Researcher: How does an antibody grip a site where exposed aromatic and methionine side chains lie among charged ones? It has to cover the greasy parts without stranding a charge away from water. The target is a thioredoxin family protein from Mycoplasmatota, and the binder is an antibody Fv.

Target: METLLWKEAQEKIEKGVVLLEFFVTWCGDCKMMQPVMETVSEHFKDNKNVQIIKVNAEESGLFRKAGTRFEVLKVPTQLVLKDGEILFKNFEYCPKEKLIQEVEKALTK

Starting design: VH: QVQLVQSGAEVKKPGSSVKVSCKASGYSLAGALLSWVRQAPGQGLEWIGGIFPILDFINYNAKFQGRVTITVDKSTTTAYMELSSLRSEDTAVYFCARKDSDNRLSSLAVWGQGTTVTVSS VL: DIQMTQSPSSLSASVGDRVTITCKASQSIEKGLAWYQQKPGKAPKFLIYAADLLQSGVPDRFSGSGSGTDFTLTISSLQPEDFATYFCQQQYDFVWTFGQGTKLEIK

Backbone model:
């Protein structure tokens, strides 16, 4: 699991399966999701076809931009992408089992 | 829509304990942070603690550390807050509350109706 | 723990007035602040998230501002239904502390 600048993340999210989380540094909910994201990352550690990427939503300029590709209206926001296509999106909390399920679905598509 | 239904009012003696229940209806507690908040008569809101059931995560306000226990019974979808060594200052309305962060549900915050606990000699 | 201090503790105002309520954190919480409205005998109602983000269904006359330690809730033109007690809450860490409240009364 890597925290990337948006510019770097943009290159990586267009291919393969990506679990992408947008966060901000002042959000308790984001901090609460960190252990969940770490557990999901450990689950997929040996799968080279899965990337888990975190991006600061404020630093990227993407926070609260309605009508945009990801529409990060709340933090944290989790997305599962396959070859740049959004297959799953969730605001705030998401259980590890649901995240794992959605990444596994993306791997079979 | 998720509803939180709390147990009824209680009258307690100083030094005893109280256990307030909060039952979720129409929804599982597993995917949400649940908080306990109290309000003494004429006073403000005081966060007691919270639990994230799916993470087995619990955190308490330092003021209540050592006197409060928050638990969840997953089989009955009921959360509990137990406060021990009660004092008159613990007289308050006790609320359970959660934020809705599930993409299958409304983003509205959900509060129980409150439980009045009176501590008197 | 992060302490939240509101001012004023109470104020009186008339329908149509502009009202400003302040909240101060004991340390920087950046934008990790929420506002709630509570009417007597009722559970609190969530109004504002991330210092300035309105919850769905909250009227546009409500606004929030601030970052760091100093925050403001503004009601641009009071309506009869706005007479209530208002609370700020920090959501920056895992101990979600509230301010002591500001009671807004009709004059």

Modeller: Every structure and outcome here is computed, and none rests on a binding measurement. Numbering is sequential along each chain, with no antibody scheme. At the start, light E30, K31, A50 and Y92 surround target W26, while heavy F52, L55 and F57 and light F94 gather around target M32. Each step modifies the best design so far, the template.

Researcher: Is heavy F57->N worth synthesizing if my goal is tighter binding?

Modeller: Probably not; predicted binding looks unchanged. This CDR-H2 phenylalanine rests against target M32, in a helix, and asparagine still reaches it. Other hydrophobic residues share that methionine, which may make the ring dispensable. The template keeps phenylalanine.

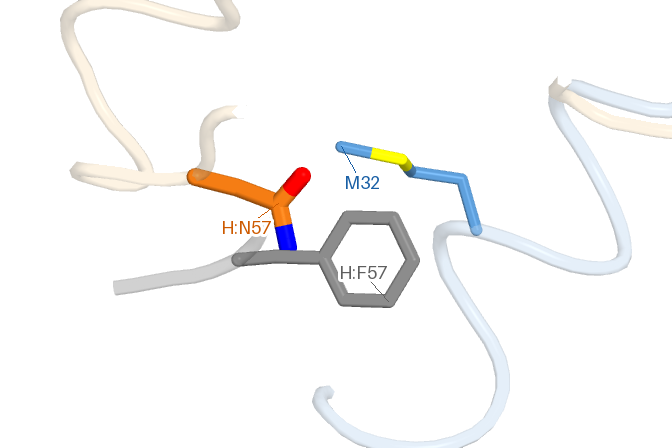
Heavy F57->N beside target M32, with the old side chain gray, the new one orange and target residues blue. Dashes in these pictures mark polar contacts in a single prediction; the text goes by what most predictions agree on, which may be fewer bonds.

Researcher: Characterise the binding outcome of heavy L105->F.

Modeller: Predicted binding improves. Leucine at this CDR-H3 position has no lasting contact with the target, whereas phenylalanine lies against target F63 and V75. The larger, flat side chain seems to reach a hydrophobic patch formed by the target's loops. This variant becomes the template.

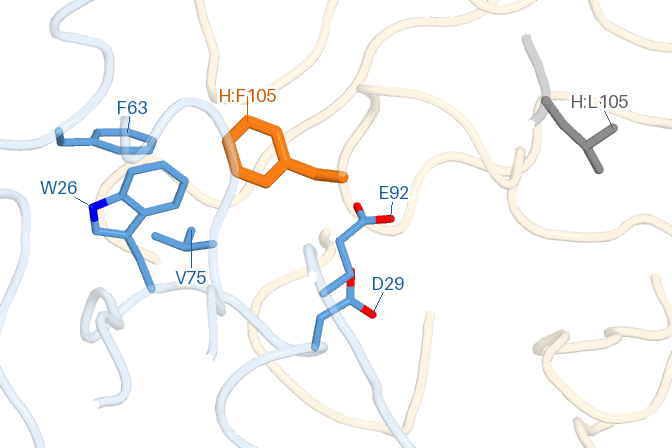
Heavy L105->F, with the old binder laid onto the new pose, among target W26, D29, F63, V75 and E92.

Researcher: Is light Q91->Y harmful or helpful to the complex?

Modeller: Very harmful, by prediction. Light Q91, in CDR-L3, makes a backbone-to-backbone hydrogen bond with target G28. With tyrosine the binder cannot be placed reliably, so there are no new contacts to read. A bulky ring may not fit where two backbones approach so closely. Glutamine stays.

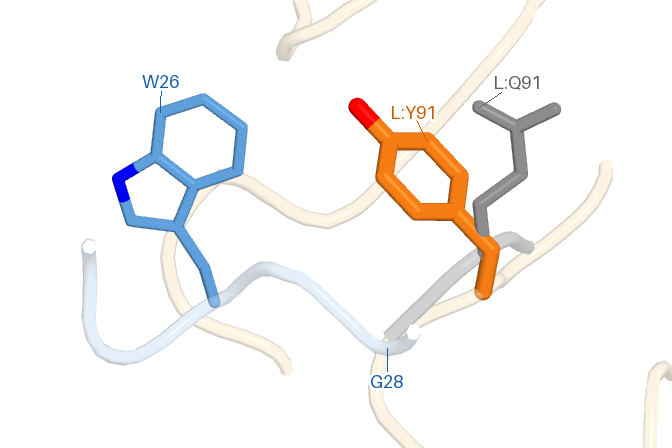
Light Q91->Y near target W26 and G28.

Researcher: Would you expect heavy N103->D to destabilise the complex?

Modeller: No, its predicted stability stays about the same. In the template this CDR-H3 asparagine only grazes target K74, and so does aspartate. An acid near a lysine can look attractive, but no salt bridge appears. The template is unchanged.

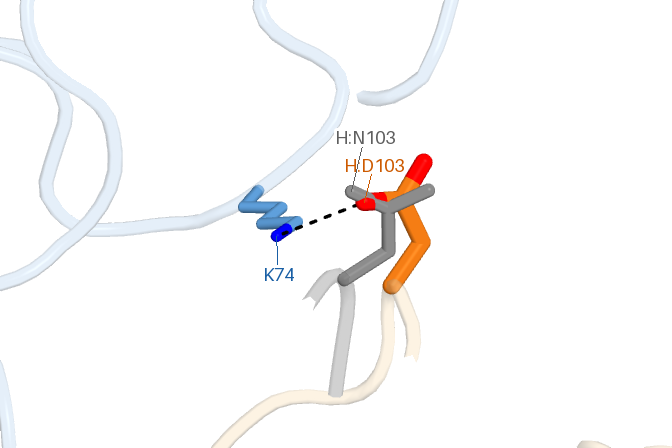
Heavy N103->D near target K74.

Researcher: Is light E30->L + light F94->Y tolerated without loss of affinity?

Modeller: No, predicted affinity falls sharply. Light E30, in CDR-L1, hydrogen-bonds to target T25 and lies against both it and target W26. Light F94, in CDR-L3, touches target M32. The variant has no dependable pose. Leucine cannot make that side-chain hydrogen bond, and tyrosine adds a hydroxyl near a greasy contact, but this step alone cannot divide the blame. The pair is dropped.

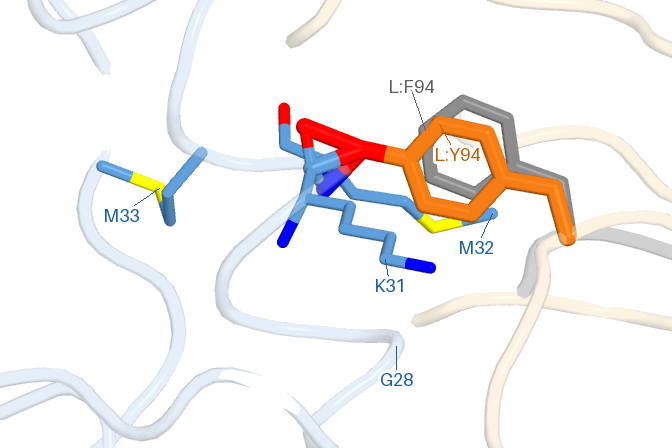
Light F94->Y, one of the paired replacements, with target G28, K31, M32 and M33.

Researcher: Is light F94->W an upgrade over the template?

Modeller: No, it is predicted to be a sideways move. Tryptophan meets target M32 just as phenylalanine does. There seems to be room for a larger ring but no reward for it, so phenylalanine remains.

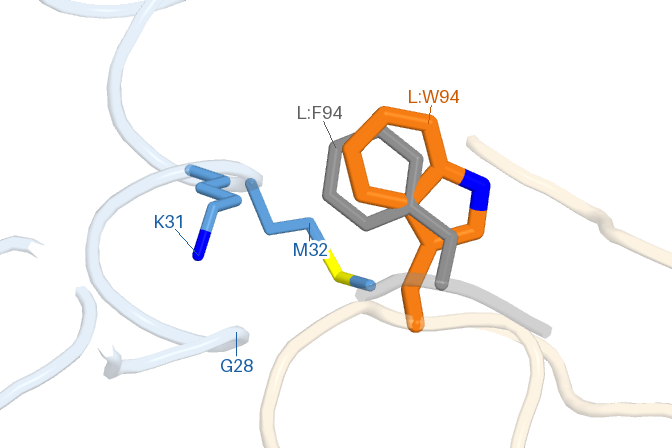
Light F94->W with target G28, K31 and M32.

Researcher: For tighter binding, is heavy L55->M + light I29->D worth making?

Modeller: No, it is predicted to bind far worse. Heavy L55, in CDR-H2, contacts target M32, while light I29, in CDR-L1, only brushes target W26. No trustworthy arrangement emerges for the variant. Methionine is a fairly conservative replacement, whereas aspartate puts a charge where isoleucine may support the loop from within. That is only a suspicion, since neither is tried alone. Both are discarded.

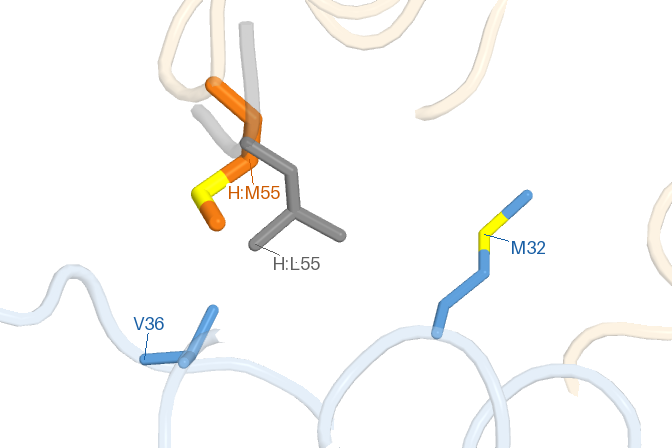
Heavy L55->M, with the variant laid onto the earlier design's pose, beside target M32 and V36.

Researcher: How would you characterise binding after light L53->D?

Modeller: Essentially unchanged in the prediction. This CDR-L2 leucine leans on target R64, while aspartate only skims target R64 and L73. The neighbours adjust: light D52 gains a salt bridge with that arginine, but light Y49 loses its hydrogen bond to it, and the like charge of light K31 comes close. These shifts plausibly cancel, and the template keeps leucine.

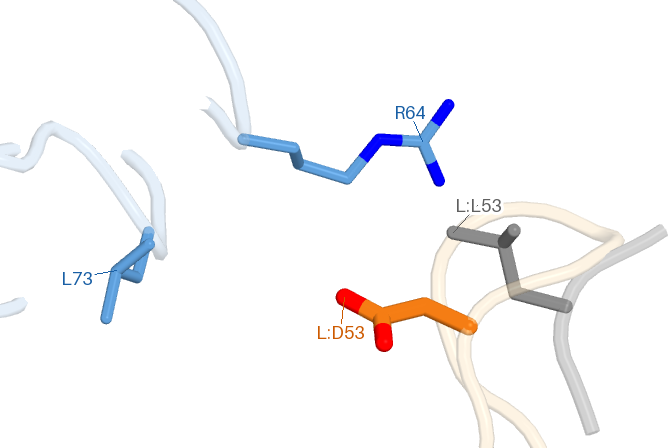
Light L53->D near target R64 and L73.

Researcher: Does heavy N103->E help or harm the complex?

Modeller: Neither; it is modelled as roughly neutral. The glancing contact with target K74 becomes a hydrogen bond through the glutamate's backbone, again with no salt bridge. Neither acid offers an advantage here, and asparagine stays.

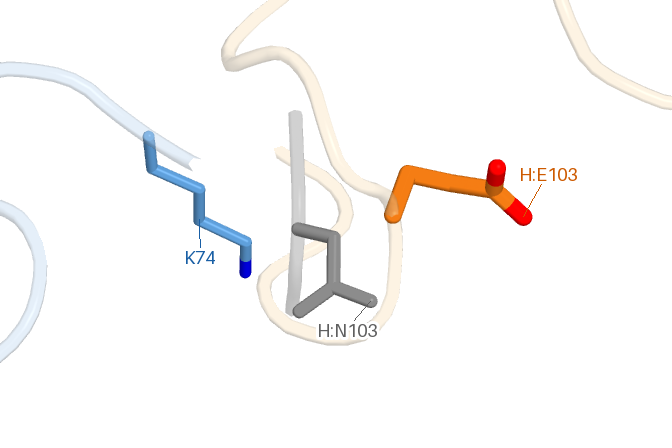
Heavy N103->E near target K74.

Researcher: Would you expect light F94->Y alone to destabilise the complex?

Modeller: No, computed stability is about the same. The ring trades its contact with target M32 for one with target K31, and the template keeps phenylalanine. Since tyrosine is harmless alone, the earlier loss points to light E30->L, either by itself or in combination with it.

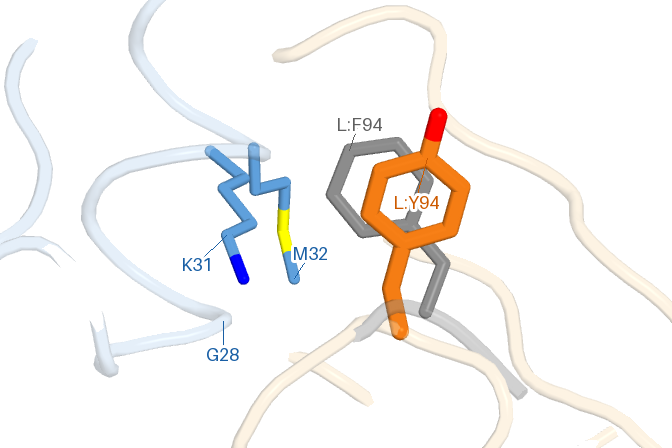
Light F94->Y with target G28, K31 and M32.

Researcher: Is heavy R104->S + light Q91->T tolerated without loss of affinity?

Modeller: Yes, and predicted affinity even improves. At heavy 104, in CDR-H3, arginine and serine both make only marginal contact with target E92. Light T91 keeps the backbone hydrogen bond with target G28, and light Y49 loses its bond to target R64. These contacts do not explain the gain. Smaller side chains may ease crowding, which would fit the result with tyrosine at light 91, but neither replacement can be credited separately. Both enter the template.

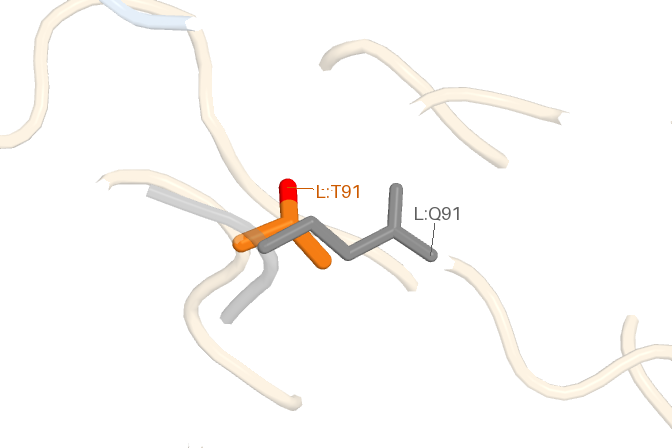
Light Q91->T, with no target residue close enough to be drawn.

Researcher: Is heavy K99->W + light E30->Y an upgrade for binding?

Modeller: No, it is a large predicted downgrade. Heavy K99, in CDR-H3, forms a salt bridge with target D29 and lies against target Y93. Light E30 hydrogen-bonds to target T25 and touches target W26. The variant's placement is too uncertain to interpret. Two large aromatics probably disrupt these polar pairings and add bulk, though either could be the main cause. Both charged residues stay.

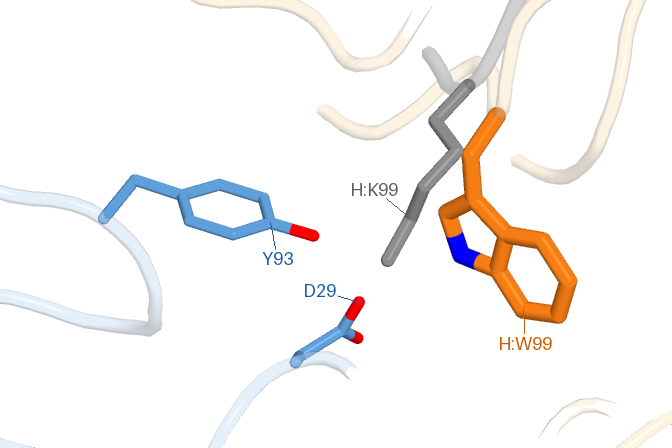
Heavy K99->W, with the variant laid onto the earlier design's pose, beside target D29 and Y93.

Researcher: Would light L53->I be worth synthesizing for a tighter binder?

Modeller: Probably not; expected binding is much the same. Leucine now hardly reaches target R64, and isoleucine settles against it. Light Y49 regains its hydrogen bond to that arginine, and the backbones of heavy S101 and F105 bond to target K74 and D29 respectively. The added contacts bring no evident benefit, so the template stands.

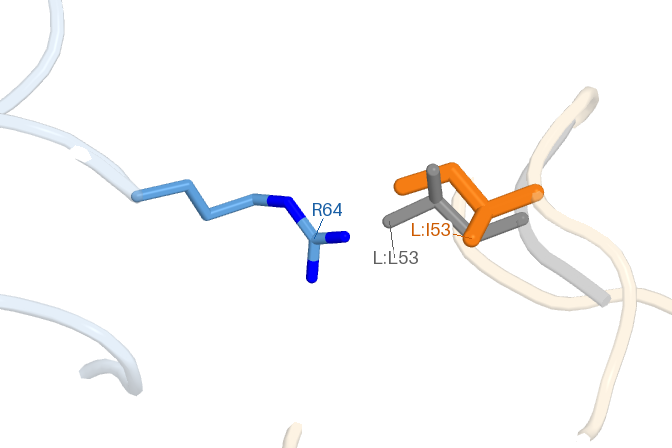
Light L53->I near target R64.

Researcher: Characterise the outcome of heavy F105->I.

Modeller: Predicted binding is about unchanged. Phenylalanine here touches target W26, C27, F63 and V75, while isoleucine holds no persistent contact. The contacts do not explain why that costs so little. Phenylalanine beats leucine in an earlier template, but its ring cannot be called essential in this one. It is retained.

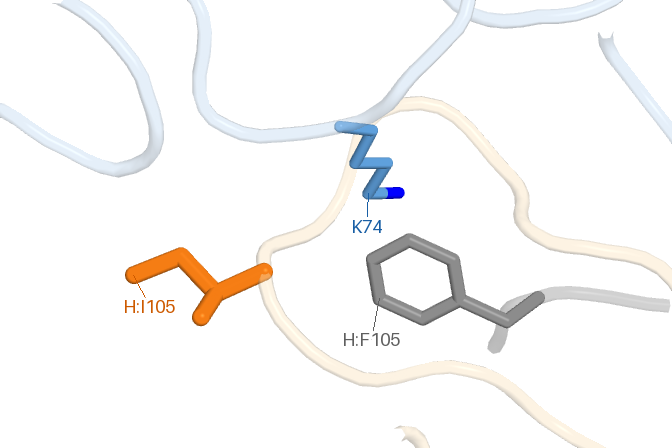
Heavy F105->I, with the old binder laid onto the new pose, near target K74.

Researcher: Is light V95->P harmful or helpful?

Modeller: Helpful, by a large predicted margin. Neither residue at this CDR-L3 position keeps contact with the target, but the surroundings change. Light D93 gains a salt bridge with target K31 as light F94 leaves that lysine. Light W96 shifts from target M32 to D29, and the backbone of heavy S101 hydrogen-bonds to target K74. Proline restricts the backbone and is common here in kappa light chains, so it plausibly holds the loop in a favorable shape. It joins the template.

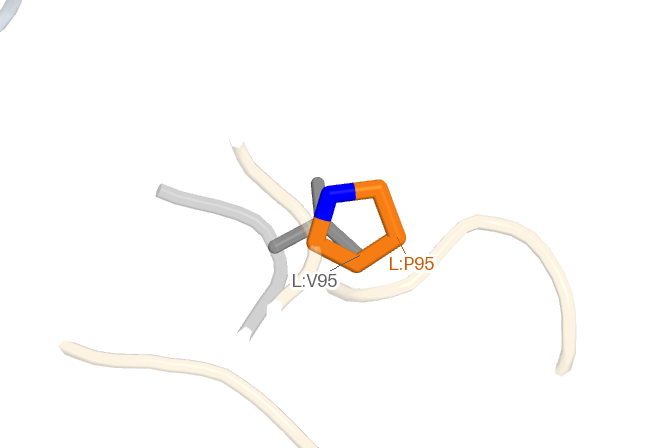
Light V95->P, with no target residue near enough to be drawn.

Researcher: Which design is best overall?

Modeller: The one carrying heavy R104->S + heavy L105->F + light Q91->T + light V95->P. It is predicted to bind far better than the start, and its interface is modelled with confidence.

Final design: VH: QVQLVQSGAEVKKPGSSVKVSCKASGYSLAGALLSWVRQAPGQGLEWIGGIFPILDFINYNAKFQGRVTITVDKSTTTAYMELSSLRSEDTAVYFCARKDSDNSFSSLAVWGQGTTVTVSS VL: DIQMTQSPSSLSASVGDRVTITCKASQSIEKGLAWYQQKPGKAPKFLIYAADLLQSGVPDRFSGSGSGTDFTLTISSLQPEDFATYFCQQTYDFPWTFGQGTKLEIK

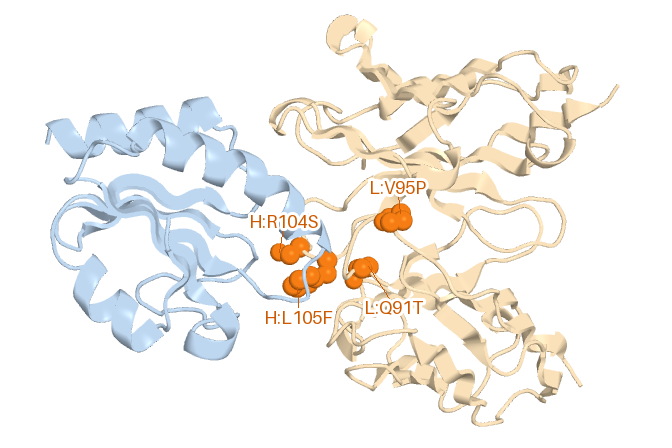
The whole final complex, with the target pale blue, the binder pale orange and the side chains that differ from the start as orange spheres.

Researcher: What does this target want from a binder?

Modeller: The predictions favor hydrophobic cover bordered by matched polar groups. Heavy L33, F52, L55 and F57 and light F94 enclose target M32, with heavy F52 and L55 also meeting target Y93. Light E30, K31, A50 and Y92 cover target W26. Heavy F105 reaches the patch around target F63 and V75, although isoleucine does about as well.

Among polar contacts, the favored design pairs heavy K99 with target D29 and E92, light D93 with target K31, and light E30 with target T25. It has small side chains at heavy 104 and light 91, supported only as a pair: the serine hydrogen-bonds to target E92 and the backbone of target V75, and the threonine's backbone bonds to target G28. Proline at light 95 gives the largest predicted gain, apparently through loop shape.

The replacements tried singly at heavy 57 and 103 and light 53 and 94 make little difference. The predictions argue against tyrosine at light 91. Less certainly, because the evidence comes from paired replacements, they also disfavor a charge at light 29 and trading light E30 or heavy K99 for a hydrophobic or aromatic side chain.